Mutating a minibinder against a UPF0310 protein

The target is UPF0310 protein SAMN05444679_12085 from Pseudomonadota.

Target sequence: MNRRNWIAIASAEHARRGRDHAGLGFMQVGHGKLAPLRRLAPGDRVAYYAPATVLHGTDKLQSFVSIGVVQKGEPYEADMGGGFVAWRRDVGYVAAQEAPILPLIDHLDFVEDPKRWGYKLRFGLLEVSDHDIHLIAGAMNASIRALDL

Starting binder: MSEETIREILEILREIRRNPVFREALKDEPIREAAEEVERVANDPEASSIEIMFALDDLMMHLAFMYWRGGEGDDDDEEAKIILRMIRVLRENQ

Predicted complex (target, then binder):
């Protein structure tokens, strides 16, 4: 089965919350929208890129903060409080170190112009090559075996 | 959401549309659609504050990843100043 690879975008706080969730980890994309989550399939790998530490933060964290494998099941709704409902998928996050993106820019396939390296990340969810997910996993000291790479 | 904040959001949109770099960026359909959505919800009396803030955040994400957080831009650029104003509105209305 061809497993795909993705970069998802969130603040570090939000990505770490999904990573560190009691029980099985989770992911949300695009303010909790369903449609992006339907592009993912069980067995796909996801790395979270965080431009900043908190939502709307002005720091330049610019780091991958989690990496894992999309789990079985369909997207499901989660109550975020205040009448806000967000869609989630479960993710089996692997042990990893957070790692900056900047040392990788010249080597990532998805970066067509190093002077505008963030161009494709603006969409909040980006499919990437096997080369790219290997590079990210390596930078994060994540187990290639755990990611079935 | 206050009328003052809505006015500020619409003023930011006008500045984006006048800025030469962002005007060129708006030729990209996803960015144009994000800007149009901000204008639509800011002028919709039934739109919630959350709906308006999500639209503004989507536009901010598109512009920031091209010009401030994903390239050679610096914090003193005209483009960075507009993005930081968007971020300030977003933070003040969380």
């Amino acid at each position: 089965m061809n497993r795909r690879n993705w970069i998802a975008i969130a603040s570090a706080e939000h990505a770490r919350r999904g990573r560190d969730h009691a029980g099985l980890g989770f992911m949300q994309v695009g303010h909790g929208k369903l449609a992006p989550l339907r592009r993912l399939a069980p067995g796909d790998r996801v790395a979270y890129y965080a431009p900043a530490t908190v939502l709307h933060g002005t720091d330049k964290l610019q780091s991958f903060v989690s990496i894992g494998v999309v789990q079985k099941g369909e997207p499901y709704e989660a109550d975020m409080g205040g009448g806000f409902v967000a869609w989630r998928r479960d993710v089996g996050y692997v042990a990893a170190q957070e790692a900056p993106i900047l040392p990788l820019i010249d080597h990532l396939d998805f970066v067509e112009d190093p002077k505008r390296w963030g161009y494709k990340l603006r969409f909040g969810l980006l499919e990437v090559s096997d080369h790219d997910i290997h590079l990210i996993a390596g930078a994060m000291n994540a187990s290639i075996r755990a990611l079935d790479l | 959401m206050s009328e003052e904040t809505i006015r500020e959001i619409l003023e930011i949109l006008r500045e984006i549309r006048r800025n030469p770099v962002f005007r060129e960026a708006l030729k990209d359909e996803p960015i144009r659609e994000a800007a149009e959505e901000v204008e639509r919800v800011a002028n919709d009396p039934e739109a919630s504050s959350i709906e308006i803030m999500f639209a503004l955040d989507d536009l901010m994400m598109h512009l920031a990843f091209m010009y401030w957080r994903g390239g050679e831009g610096d914090d003193d650029d005209e483009e960075a100043k507009i993005i930081l104003r968007m971020i300030r509105v977003l933070r003040e209305n969380q």

All structures and binding outcomes here are computed predictions, not measurements.

1. Q: Is D57->L/M66->F/E72->W predicted to bind more strongly than the starting design? A: No, predicted binding weakens greatly, and no reliable pose emerges. In binder helix 4, D57 originally hydrogen-bonds to target H31 and H56, which leucine's side chain cannot do, and M66 rests against target Y119. Binder loop residue E72 pairs backbones with target K115. Any of these mutations could be responsible.

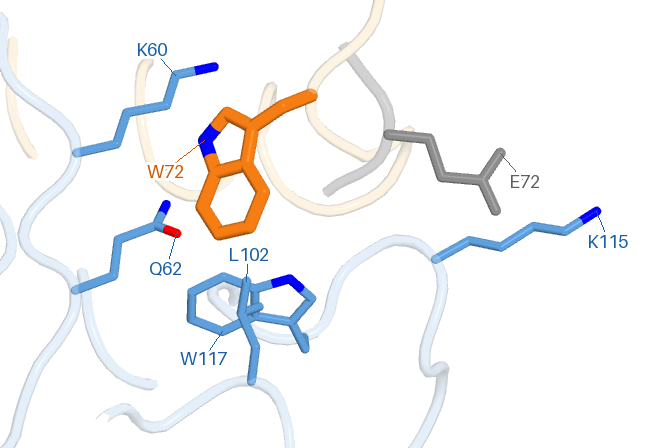
E72->W laid onto the earlier pose near target K60, K115 and W117, with the old side chain gray, the new one orange and target residues blue. Only one of the repeated predictions is pictured each time, with dashes for its possible hydrogen bonds; a bond that most other predictions lack is treated as absent in the text.

2. Q: Relative to the best design so far, would D57->S/M61->K/F65->W/R91->K be expected to raise or lower binding? A: Lower it sharply, most likely, with no dependable pose. Binder F65, in helix 4, normally nestles among target I9, Y49, P51, G118, L121 and R122, where tryptophan may be too bulky. Lysine at binder position 61 could also repel target R122, while the other mutations alter contacts with target H56.

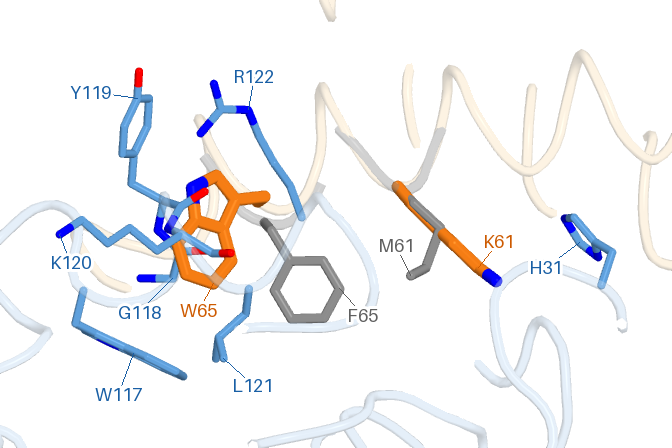
F65->W and M61->K laid onto the earlier pose near target H31, Y119, L121 and R122.

3. Q: Would S48->T/R69->W disrupt predicted binding? A: No, it enhances predicted binding, and both mutations are carried forward. Binder loop residue R69 touched target P51, G57 and Q62. W69 packs against target P51, A52 and K60, hydrogen-bonds to the target's D59 backbone, and uses its own backbone to bond with target Y49 and Q62. A broad ring plausibly suits this lysine-flanked patch better than another positive charge. Binder position 48 has no lasting target contact, so W69 is the likelier contributor, though it is not tested alone.

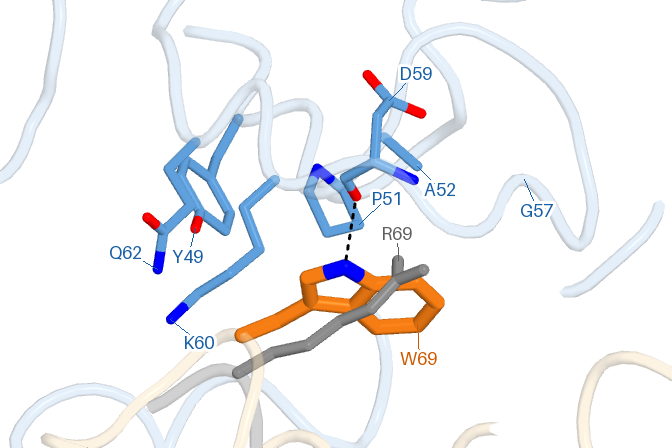
R69->W beside target Y49, P51, A52, D59, K60 and Q62.

4. Q: Is D57->Y/G70->H/G71->S/E72->Y bad news for predicted binding? A: Yes, predicted binding suffers badly, and the pose becomes uncertain. In the binder's loop, G70 pairs backbones with target W117 and G118, and E72 does so with target K115. Glycine may permit a close approach that histidine blocks. The simultaneous replacement of binder D57, bonded to target H56, clouds the cause.

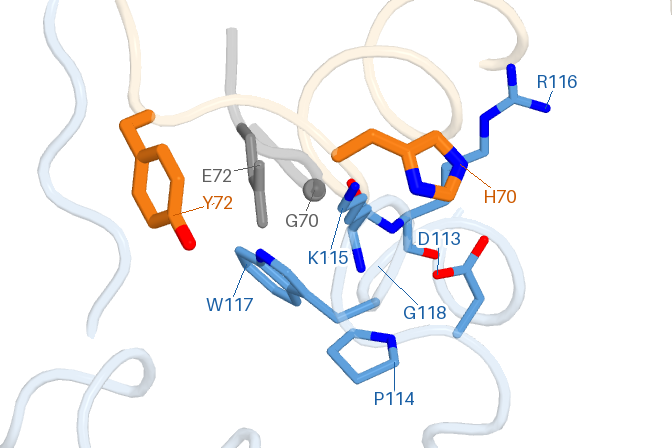
G70->H and E72->Y laid onto the earlier pose near target K115, W117 and G118.

5. Q: How would you describe the predicted impact of D28->A/D57->N/F65->L/Q94->M? A: Strongly negative, most likely. Binder L65 still reaches target P51 and R122 but loses Y49, G118 and L121, suggesting that leucine underfills the pocket. In the binder's loops, A28 gives up a hydrogen bond to target Y119, and M94 trades one to target H56 for packing. Binder N57 bonds to target H31 and H56, so it is a less obvious suspect.

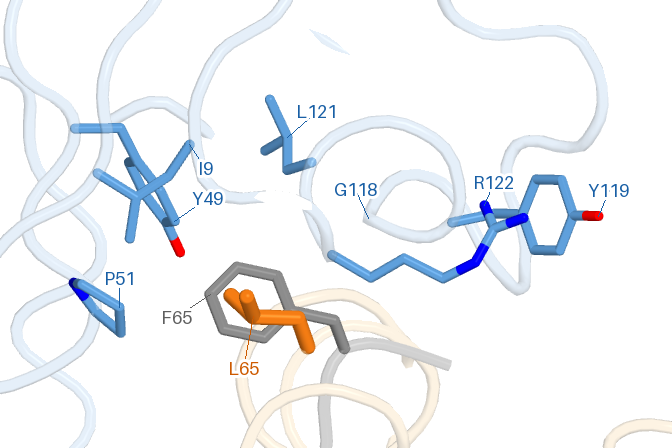
F65->L among target Y49, P51, G118, L121 and R122.

6. Q: Does M66->L/W68->V bring stronger predicted binding than the best design so far? A: No, predicted binding falls steeply, without a trustworthy pose. Both sit in binder helix 4, where M66 lies against target R116 and Y119, and W68 against target K60. Valine is probably too small to replace a ring that covers the lysine's hydrocarbon stem.

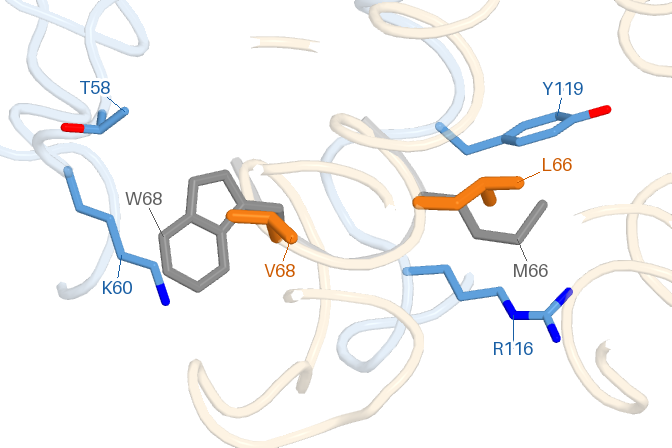
M66->L and W68->V near target T58, K60, R116 and Y119.

7. Q: Would F65->W/G71->Y/L84->I/R91->T be expected to raise or lower binding? A: Lower it greatly, most likely, and no convincing pose forms. Tryptophan may again crowd the pocket around binder position 65, and tyrosine adds bulk where binder G71 grazes target K115 and W117. In binder helix 5, L84's packing on target T58 is also at stake.

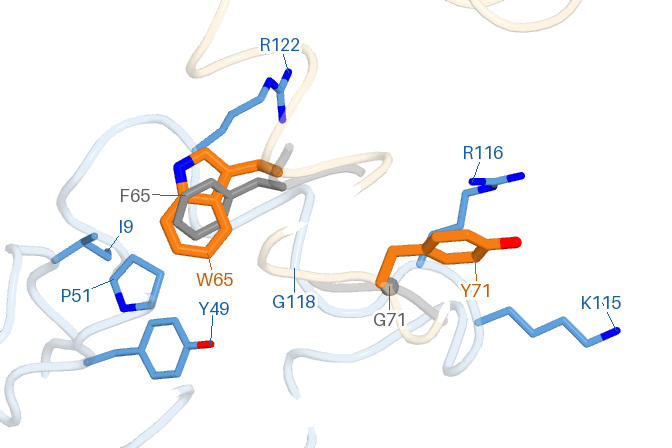
F65->W and G71->Y near target Y49, P51, K115 and R122.

8. Q: Would P30->A/M60->K/M66->L disrupt predicted binding? A: No, predicted binding improves, and this becomes the best design so far. A30, in binder helix 3, packs against target F123, which the proline no longer reliably reached. Binder L66 keeps target Y119 but releases R116, while binder position 60 only brushes target H56 before and after. Elsewhere, binder D28 regains a salt bridge to target R122, and binder H62 meets target F123. Credit cannot be divided, but leucine's acceptability here points toward W68->V as the problem in round 6.

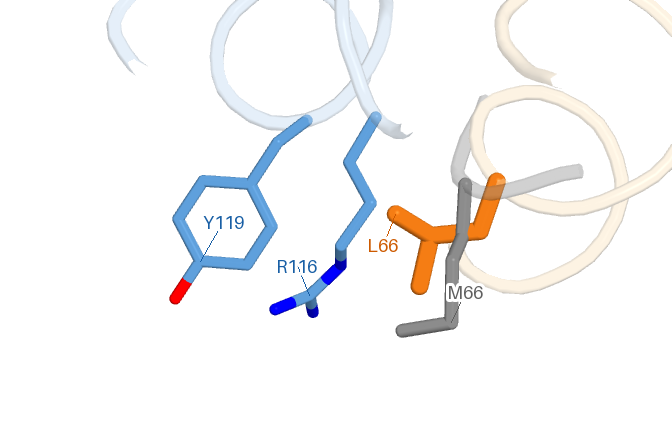
M66->L beside target R116 and Y119.

9. Q: Is D75->Y/L90->Y bad news for predicted binding? A: Yes, predicted binding drops a long way. Binder loop residue D75 loses its salt bridge to target K60. Y75 packs on that lysine and bonds to the target's T58 backbone, but binder W68 loses its hydrogen bonds to both. Y90, in binder helix 5, still touches target H56. Losing the charge pair and disturbing W68 may explain the decline.

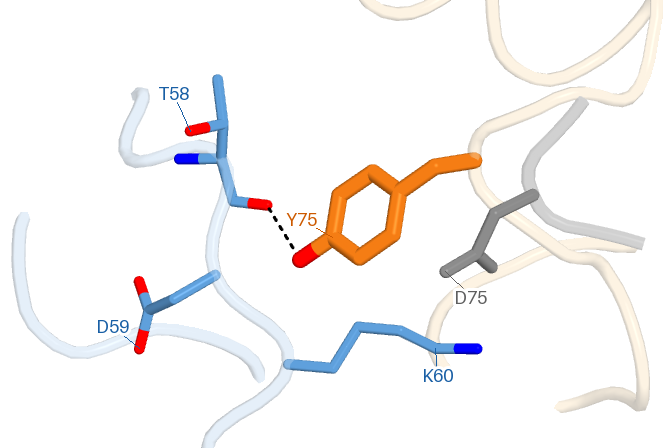
D75->Y beside target T58, D59 and K60.

10. Q: What is the predicted impact of F54->L/F65->H/E72->P/I87->V? A: Very negative, most likely, leaving no credible pose. Histidine is a smaller, more polar filling for binder F65's largely hydrophobic pocket. Proline at binder position 72 lacks a backbone NH, which could break the pairing with target K115. Binder F54 and I87 also shrink, where they had met target H31 and H56 respectively.

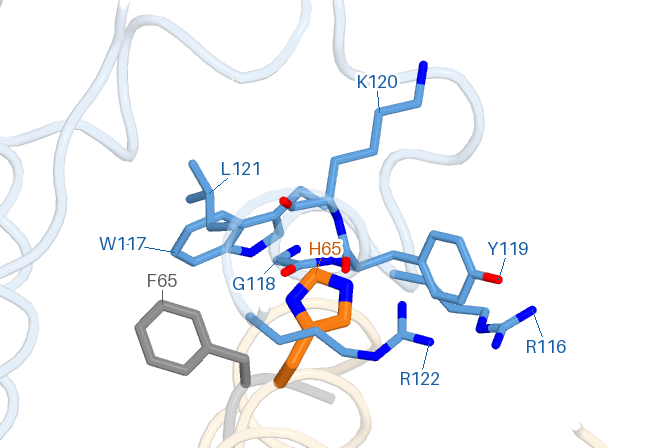
F65->H laid onto the earlier pose near target G118, Y119, L121 and R122.

11. Q: Does F22->L/M53->L/L56->F/D77->S bring stronger predicted binding than the best design so far? A: Yes, stronger binding is predicted, and all are kept. Binder position 22 is in helix 2, 53 and 56 are in helix 4, and 77 is in a loop. None steadily touches the target before or after, so contacts do not explain the gain. Better packing within the binder is one possibility.

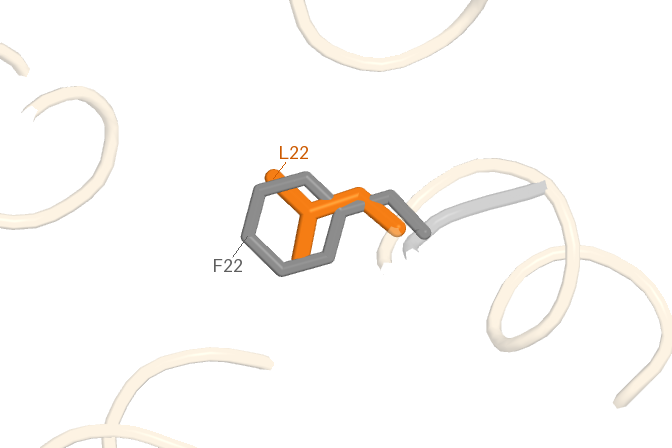
F22->L, with no target residue close enough to draw.

12. Q: Would D75->G/I87->E be expected to raise or lower binding? A: Lower it, most likely. Binder G75 abandons the salt bridge to target K60, echoing round 9. E87, in binder helix 5, still lies against target H56 and T58, but puts a charge where a hydrophobic side chain sat. Either change could be costly.

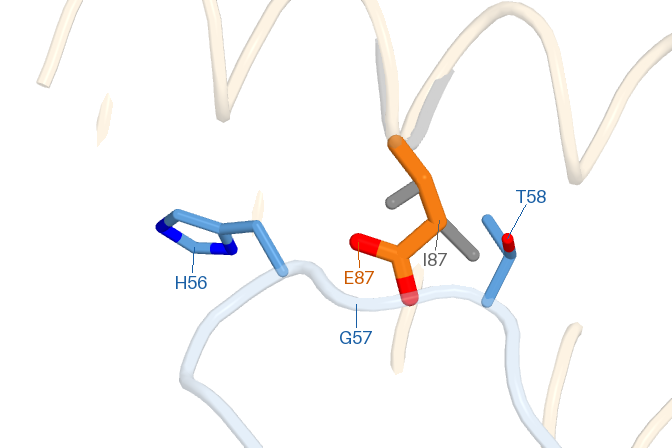
I87->E beside target H56, G57 and T58.

13. Q: Would I31->A/M61->R/E72->G disrupt predicted binding? A: Yes, predicted binding weakens. Binder G72 loses both the backbone pairing and the packing with target K115, perhaps because glycine loosens the loop. A31, in binder helix 3, loses a faint contact with target R122, while binder R61 brings a like charge near that arginine. Binder F65 also slips off target G118.

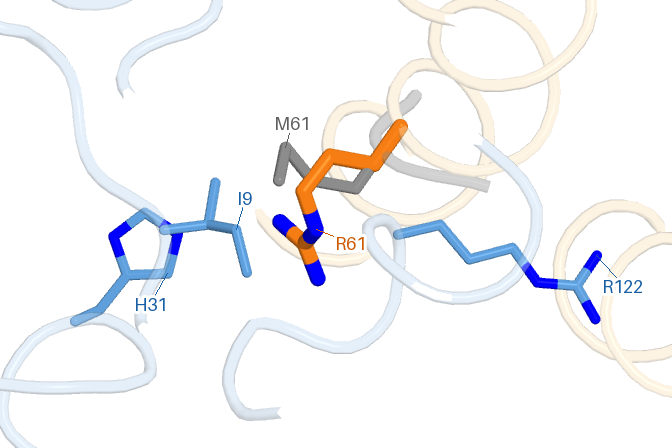
M61->R near target I9, H31 and R122.

14. Q: Is F65->Y/G70->F/L90->H/R91->E bad news for predicted binding? A: Yes, very bad news in the prediction, with no reliable pose. Binder Y65 adds a hydroxyl to a seemingly snug pocket, and binder F70 adds a ring where glycine meets the target's backbone. Binder L90 and R91, both contacting target H56, change too, so no single cause stands out.

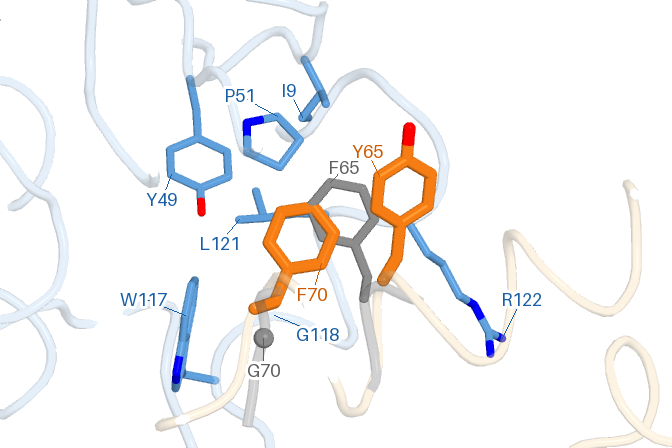
G70->F and F65->Y near target Y49, P51, W117, G118 and R122.

15. Q: How would you describe the predicted impact of I31->L/G70->H/I87->E? A: Strongly negative, most likely. Binder H70 loses the backbone bonds to target W117 and G118, and the unchanged binder E72 lets go of target K115. This suggests that the loop needs glycine to seat itself. Binder E87 also only skims target H56, and binder L31 makes no lasting contact.

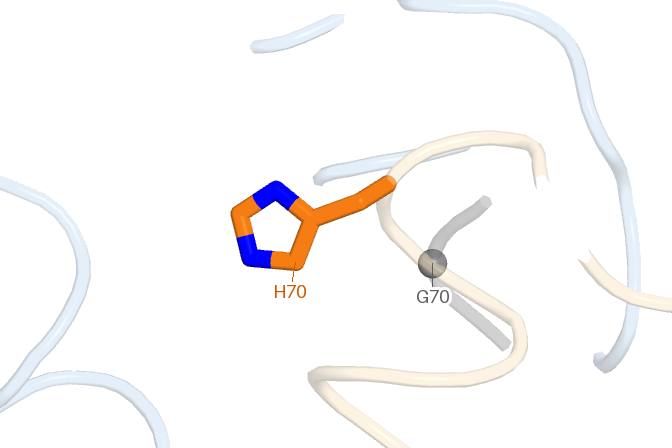
G70->H with the old binder laid onto the new pose and no target residue close enough to draw.

16. Q: Does F54->Q/G71->A/L90->P bring stronger predicted binding than the best design so far? A: No, predicted binding weakens greatly. Q54, in binder helix 4, loses the ring's packing against target H31 and F84. Binder P90 still touches target H56, though proline may distort helix 5, and binder A71 grazes the same residues as glycine did. Binder D28, A30 and E72 lose contacts too, suggesting a wider shift.

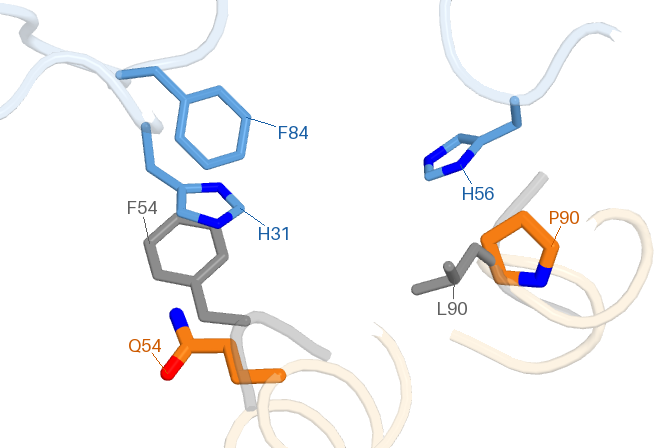
F54->Q and L90->P near target H31, H56 and F84.

The best design overall comes from round 11. It carries S48->T/R69->W, P30->A/M60->K/M66->L and F22->L/M53->L/L56->F/D77->S, has a confidently modelled interface, and is predicted to bind far better than the start.

Final binder: MSEETIREILEILREIRRNPVLREALKDEAIREAAEEVERVANDPEATSIEILFAFDDLKMHLAFLYWWGGEGDDDSEEAKIILRMIRVLRENQ

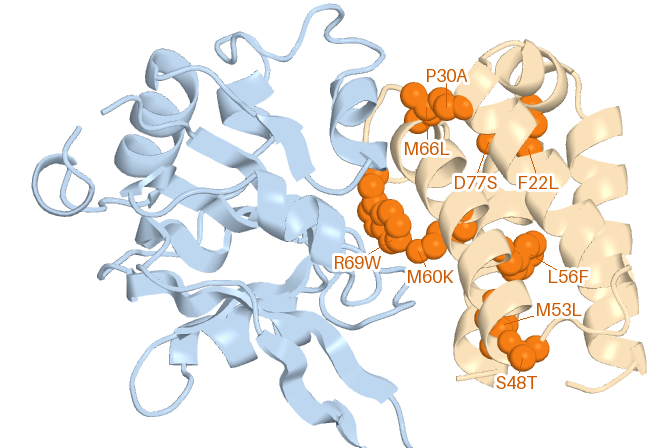
The final complex, with the target pale blue, the binder pale orange and side chains that differ from the start as orange spheres.

What does this target want from a binder? Mutations always come in groups here, so each preference is an inference. The predictions favor phenylalanine at binder position 65, in the pocket around target Y49, P51 and L121, with tryptophans at 68 and 69 against target K60 and P51. They favor binder G70 and E72 for backbone pairing with target W117, G118 and K115, and acidic binder residues at 28 and 75 facing target R122 and K60.

Around that core, the predictions favor binder F54 and D57 at target H31, binder A30 and H62 at target F123, and binder L66 at target Y119. Hydrophobic binder residues at 84, 87 and 90 suit target H56 and T58. The changes to avoid are resizing binder F65 or making it polar, adding bulk at G70, shrinking F54 or W68, removing D75's charge, and placing a charge at 87.